Nanobody substitutions against a UPF0033 domain protein

The target is a UPF0033 domain-containing protein from Bacillota.

Target sequence: MKEVDARGLSCPEPLMLTAEALKKFKEPVKVLVTEPHQKMNVEKYARDHGRKAASSETEDGFAVMIE

Starting nanobody, numbered sequentially along the chain: EVQLVESGGGVVQPGGSLRLSCAASGFTFRNDFLHWVRQAPGKGPEWVSSIIPDGDLTLYADSVKGRFTISRDNSKNTLYLQMNSLRPEDTALYYCARTEILYTDGTFRPSPLEYSSQGTLVTVSS

Folding the sequences together gives this model.
């Protein structure tokens, strides 16, 4: 599974990393973020680009699974 | 050696326009995230805009959306910021910065931001 570690980053880097990963990989990608708005933005970006996205809480933030 | 050099700042009236440039050397420009950050007198740094390597995603702070346009020319290793409808609150020292994207063991992560050292001053005043 490909992973994007955006924990501890602030706008706009979590979204930019997600965008680059989705351009490079068509297999599932897991995105780690710290804040709820980052999770929401990543989910929206993925869905706007034809990918399924679901998130879950983690100990230090959120994980967004993009398929 | 990595270098980022800004130019294009100046004094303009409210409603005016400026185009900032940032020339880069010493790294593989086409593979990096690029950013504009500004610092107004007596304030902390404020993110303005960012662009991904191929230019397909551009992002803007709410305060500049619809007025500023970020672009890059990877063949010239140059980043641009077109600033239109300038307001007095846009007065600041403008810096460009870059983020290298690292990929190790199946994980993407960014390098620390690397800023230009000088900045270019934009003053919007009657």
């Amino acid at each position: 599974m490909k992973e994007v570690d955006a924990r501890g980053l602030s706008c706009p880097e979590p979204l930019m990393l997600t965008a680059e990963a989705l351009k490079k990989f068509k297999e599932p990608v897991k995105v780690l973020v710290t804040e709820p708005h980052q999770k929401m933005n990543v989910e929206k970006y993925a869905r706007d680009h034809g990918r399924k996205a679901a998130s879950s809480e983690t100990e230090d933030g959120f994980a967004v699974m993009i398929e | 050696e990595v270098q980022l050099v800004e130019s294009g700042g100046g004094v303009v009236q409210p409603g005016g326009s400026l185009r900032l440039s940032c020339a880069a050397s010493g790294f593989t420009f086409r593979n990096d995230f690029l950013h504009w950050v500004r610092q107004a007198p007596g304030k902390g740094p404020e993110w303005v805009s960012s662009i991904i390597p191929d230019g397909d995603l551009t992002l803007y702070a709410d305060s500049v959306k619809g007025r500023f346009t970020i672009s890059r020319d990877n063949s010239k290793n140059t980043l641009y910021l077109q600033m239109n409808s300038l307001r007095p609150e846009d007065t600041a020292l403008y810096y460009c910065a870059r983020t290298e994207i690292l990929y190790t063991d199946g994980t993407f992560r960014p390098s620390p931001l690397e800023y230009s050292s000088q900045g270019t001053l934009v003053t919007v005043s009657s």

All structures and binding effects here are computed predictions, with no experimental measurements behind them.

Round 1. What happens when the binder changes F to L at position 108 and L to I at position 113?

Result: The pair comes out ahead in the prediction and becomes the template, the design that further substitutions build on. L108 keeps the backbone hydrogen bonds to target strand residues E3 and D5 and still rests against V4, A21 and F25, giving up K24. Binder position 113 loses a faint contact with target E13, while binder T107 gains a hydrogen bond to target E3. Leucine may fit more easily beside the strand, though either substitution could be responsible.

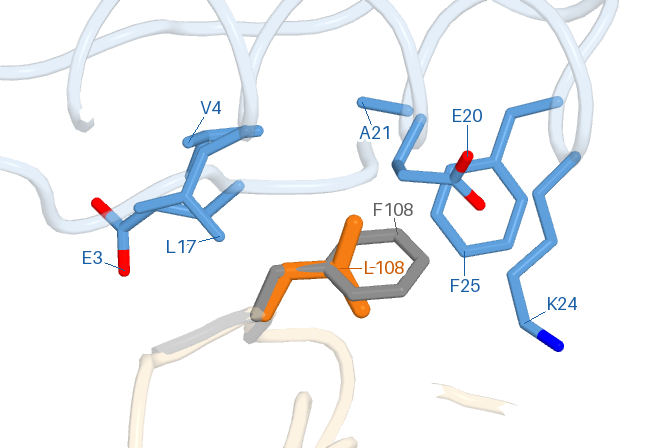
F to L at position 108 near target V4, A21, K24 and F25, with the old side chain gray, the new one orange and target residues blue. Only one of the repeated predictions is pictured each time, with dashes for its possible hydrogen bonds; the description keeps to bonds found in a majority of the models.

Round 2. How about F to S at position 33 with L to F at position 108?

Result: This is a large predicted loss. F33 lies across M16, L17 and E20 of a target helix, whereas the small, polar serine only grazes M16. F108 regains target K24, but hydrogen bonds to target K2, E3 and E13 disappear elsewhere. Uncovering the helix probably adds to any cost of reverting position 108.

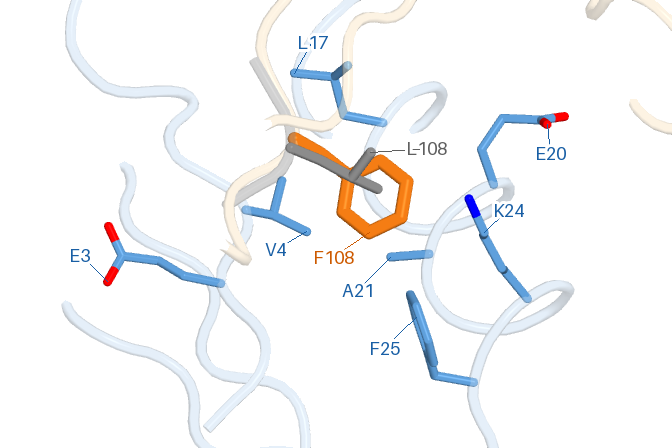
L to F at position 108, beside target V4, A21, K24 and F25.

Round 3. What follows from F to M at position 33 and L to H at position 59?

Result: The variant comes out behind in the prediction. Methionine holds target M16 and L17 but misses E20. Histidine keeps only target P12, where leucine also covered L15 and M16, and binder H35 loses M16 too. Thinner packing on this hydrophobic patch is a likely cause.

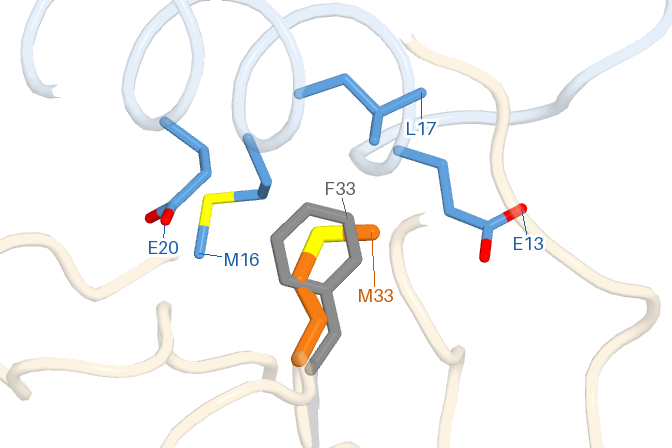
F to M at position 33, with target M16, L17 and E20.

Round 4. What about F to L at position 33 and Y to V at position 103?

Result: The prediction is about level, so the template stays. L33 retains target M16 and L17 without E20. V103 loses tyrosine's hydrogen bond to target K2 and its contact with K24, and only brushes F25. These lost contacts appear dispensable in this combination.

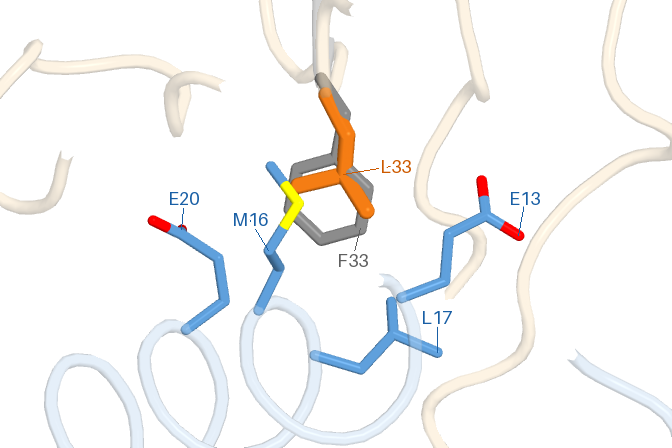
F to L at position 33, with target M16, L17 and E20.

Round 5. How does the binder fare with I to L at position 51 and R to H at position 109?

Result: It falls far behind in the prediction. R109 forms a salt bridge with target D5, while the shorter, mostly neutral histidine just skims target L17. Position 51 loses its marginal contact with target M16. The binder also shifts, taking its F33 off target L17 and E20. The salt bridge may help set the orientation, although position 51 could matter too.

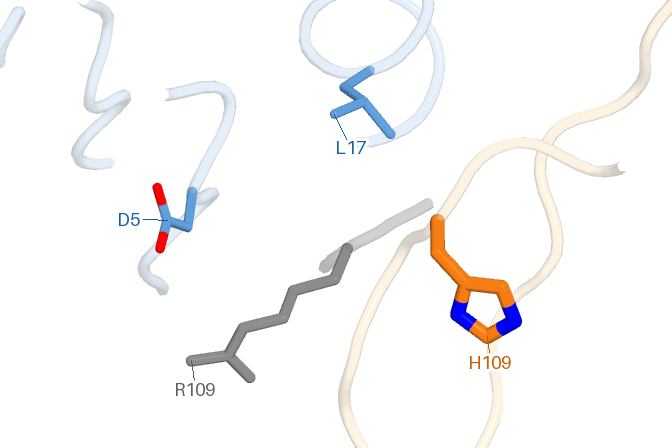
R to H at position 109, near target D5 and L17.

Round 6. What if F to M at position 33 accompanies R to E at position 109?

Result: A predicted loss follows. Methionine again lacks the contact with target E20, and glutamate replaces the salt bridge with a negative charge near target D5, itself negative. Repulsion plausibly contributes.

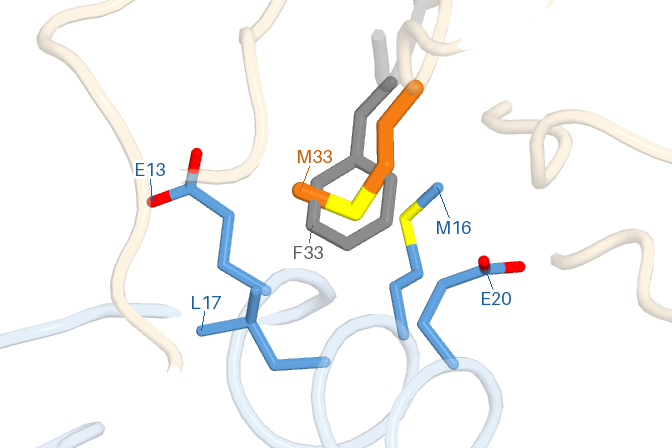
F to M at position 33, alongside target E13, M16, L17 and E20.

Round 7. What comes of I to Y at position 52 and G to Y at position 106?

Result: The predicted loss is large. In the template, I52 touches target M16 and K23, and G106 makes a backbone hydrogen bond with target E3. The variant cannot be placed reliably on the target, so crowding by the bulky rings is only a guess.

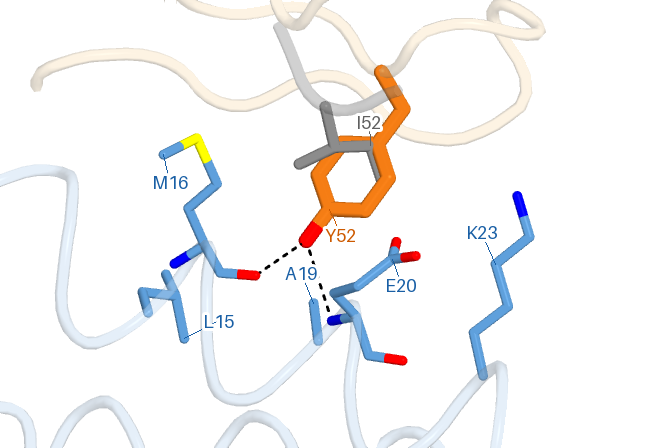
I to Y at position 52, with target M16, A19 and K23.

Round 8. How do F to I at position 33 and L to Y at position 108 compare with the template?

Result: They come out behind in the prediction. I33 keeps target M16 but loses L17 and E20, and binder H35 and S50 both lose M16. Y108 preserves leucine's contacts and adds target E20, which apparently does not make up for the sparser packing on M16 and L17.

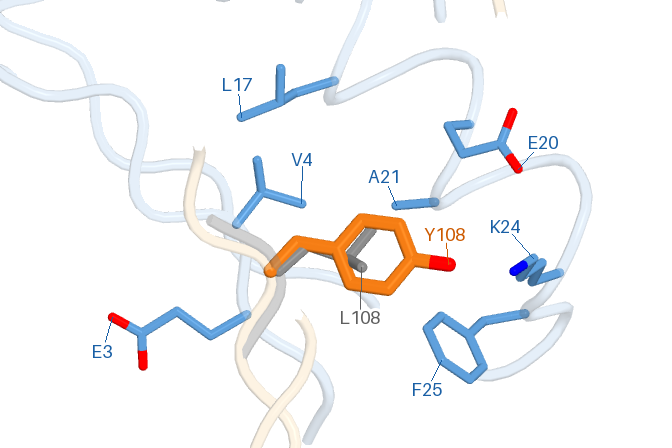
L to Y at position 108, among target V4, E20, A21 and F25.

Round 9. What happens with E to R at position 100 and P to I at position 110?

Result: The pair brings a predicted gain and is carried into the template. I110 keeps proline's contacts with target L9 and L17 and adds E13, while binder L108 now reaches target L17. The added packing may help. Position 100 has no stable target contact before or after, but its charge reversal could still contribute.

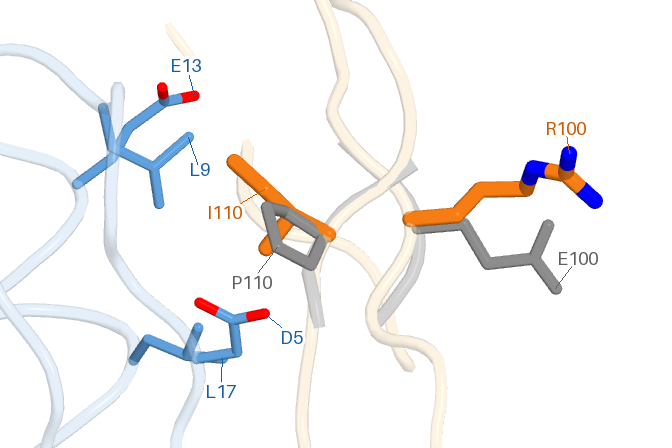
P to I at position 110 and E to R at position 100, with target D5, L9, E13 and L17.

Round 10. What about G to D at position 106 and T to V at position 107?

Result: The prediction is essentially unchanged, and neither substitution is kept. D106 adds a salt bridge to target K2 while preserving the backbone bond to E3. V107 still touches target E3 but lacks the hydroxyl for threonine's hydrogen bond. The two effects may cancel, or both may be small.

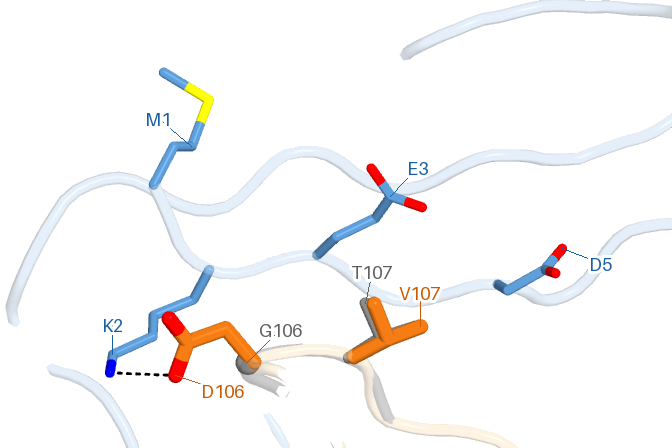
G to D at position 106 and T to V at position 107, beside target K2, E3 and D5.

Round 11. Where do L to F at position 59 and T to K at position 107 lead?

Result: They lead to a predicted loss. F59 meets target P12, L15 and M16 just as leucine does, while K107 stays against target E3 without the hydrogen bond. Binder D54 and D56 also lose packing against target K23. The larger ring may nudge that neighboring loop, but its effect cannot be separated from lysine's.

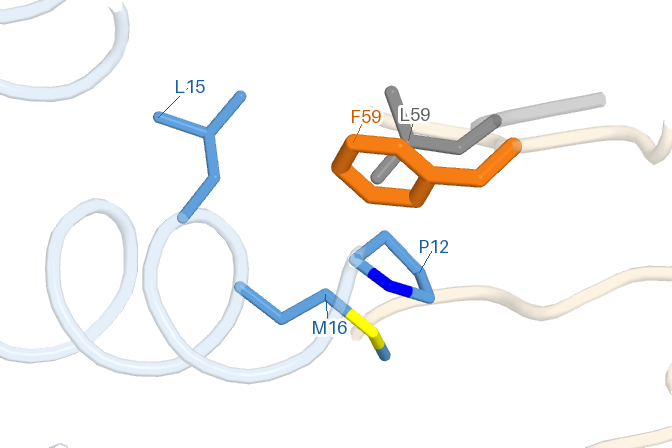
L to F at position 59, with target P12, L15 and M16.

Round 12. How about T to N at position 107 and L to N at position 108?

Result: This variant lands far behind in the prediction, with no dependable binding arrangement. The template's T107 hydrogen bonds to target E3, and its L108 nestles among target V4, L17 and A21. Asparagine is close to leucine in size but polar, so it probably suits those hydrophobic neighbors poorly.

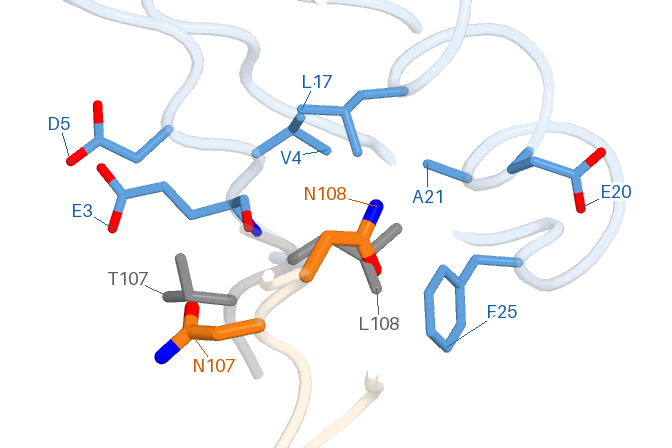
L to N at position 108 and T to N at position 107, with target E3, V4, L17 and A21.

Round 13. What do F to Y at position 33 and T to S at position 99 do?

Result: They produce a large predicted loss and leave the binder's placement uncertain. In the template, T99 only brushes target E13, while F33 covers target M16, L17 and E20. Burying tyrosine's hydroxyl there could be costly, but there are no reliable new contacts to support that idea.

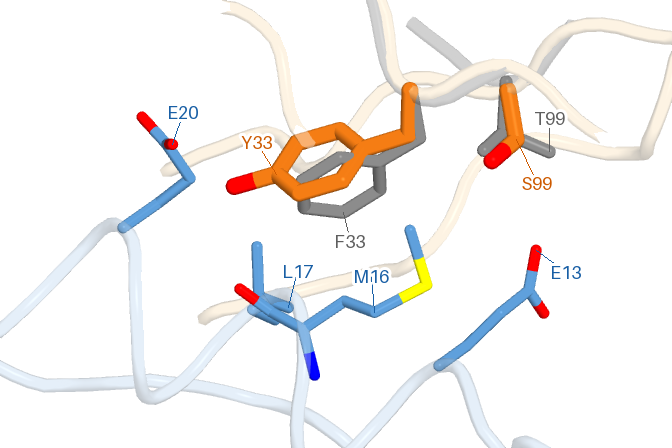
F to Y at position 33 and T to S at position 99, overlaid on the template's pose near target E13, M16, L17 and E20.

Round 14. What if I to V at position 52 joins I to P at position 101?

Result: It is roughly a tie in the prediction, and the template stands. The shorter V52 keeps target M16 but loses K23, and P101 touches target E20 as isoleucine did. Both positions seem to tolerate these smaller nonpolar side chains.

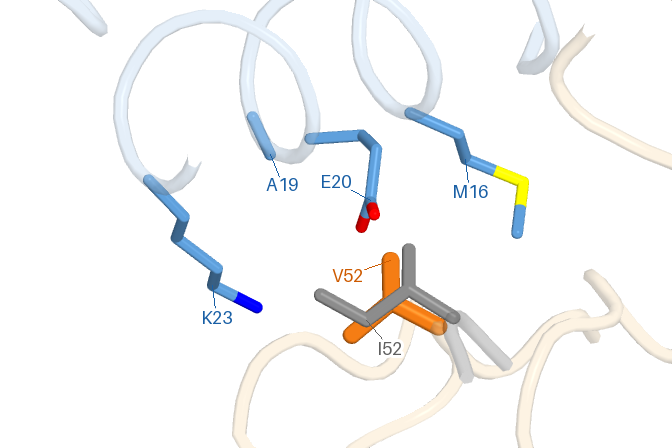
I to V at position 52, near target M16, E20 and K23.

Round 15. How do F to D at position 33 and T to I at position 107 fare?

Result: The prediction puts them behind. D33 keeps only target M16 and sets a negative charge near target E20. I107 trades the hydrogen bond to target E3 for added packing on D5. Lost hydrophobic cover and repulsion at position 33 are plausible causes.

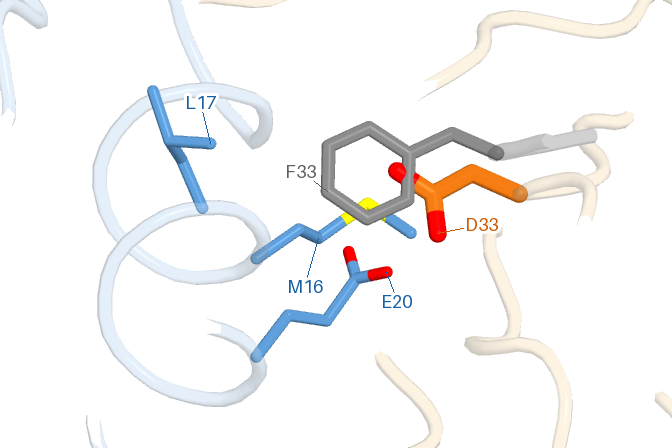
F to D at position 33, with target M16, L17 and E20.

Round 16. What follows from T to V at position 107 and I to A at position 110?

Result: The pair comes out ahead in the prediction and becomes the template. V107 lies against target E3 and D5, though the hydrogen bonds from binder positions 106 and 107 to E3 are gone. A110 keeps target L9 but releases E13 and L17, while binder H35 and T99 now pack against E13. Alanine may leave room for them to settle closer, but neither substitution is tested alone.

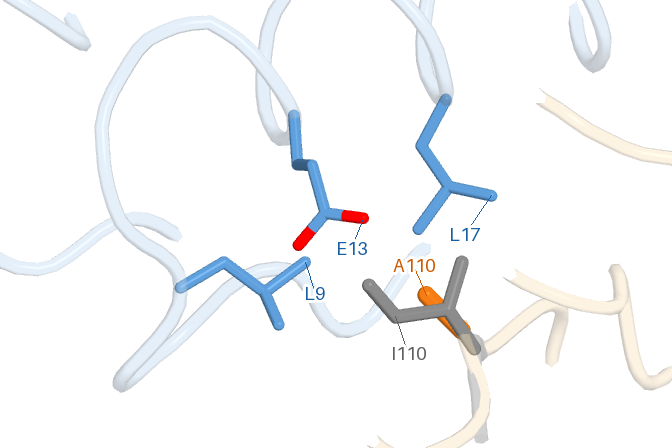
I to A at position 110, near target L9, E13 and L17.

The round 16 design is the best overall, far ahead of the start in the prediction. It carries E to R at position 100, T to V at position 107, F to L at position 108, P to A at position 110 and L to I at position 113.

Final sequence: EVQLVESGGGVVQPGGSLRLSCAASGFTFRNDFLHWVRQAPGKGPEWVSSIIPDGDLTLYADSVKGRFTISRDNSKNTLYLQMNSLRPEDTALYYCARTRILYTDGVLRASPIEYSSQGTLVTVSS

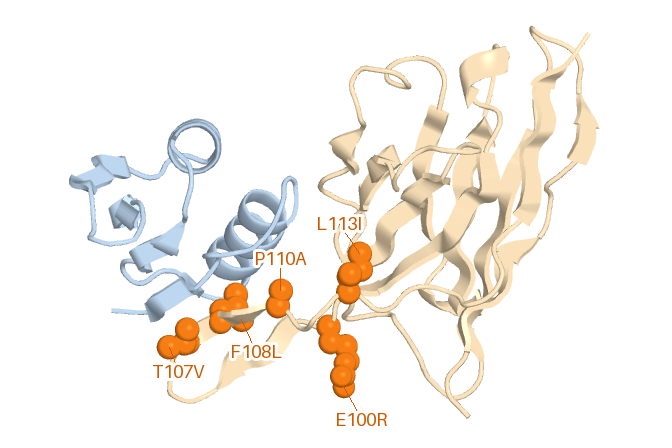
The whole final complex, with the target pale blue, the binder pale orange and side chains that differ from the start as orange spheres.

The predictions favor a binder that covers the target's helix and pairs with its strand. At the helix, they favor nonpolar side chains around target M16: phenylalanine at binder position 33, with leucine apparently tolerated, leucine at 59, and isoleucine or valine at 52. Binder D54 and D56 add salt bridges to target K23. At the strand, they favor leucine at 108, with its backbone bonded to target E3 and D5, and arginine at 109 to meet the charge of D5. Valine at 107 with a small alanine at 110 is the preferred pairing on either side.

Because the substitutions come in pairs, the warnings are tentative. The predictions disfavor polar side chains at binder positions 33 and 108, negative charges at 33 and 109 facing the target's acidic residues, rings at 59, and tyrosines together at 52 and 106.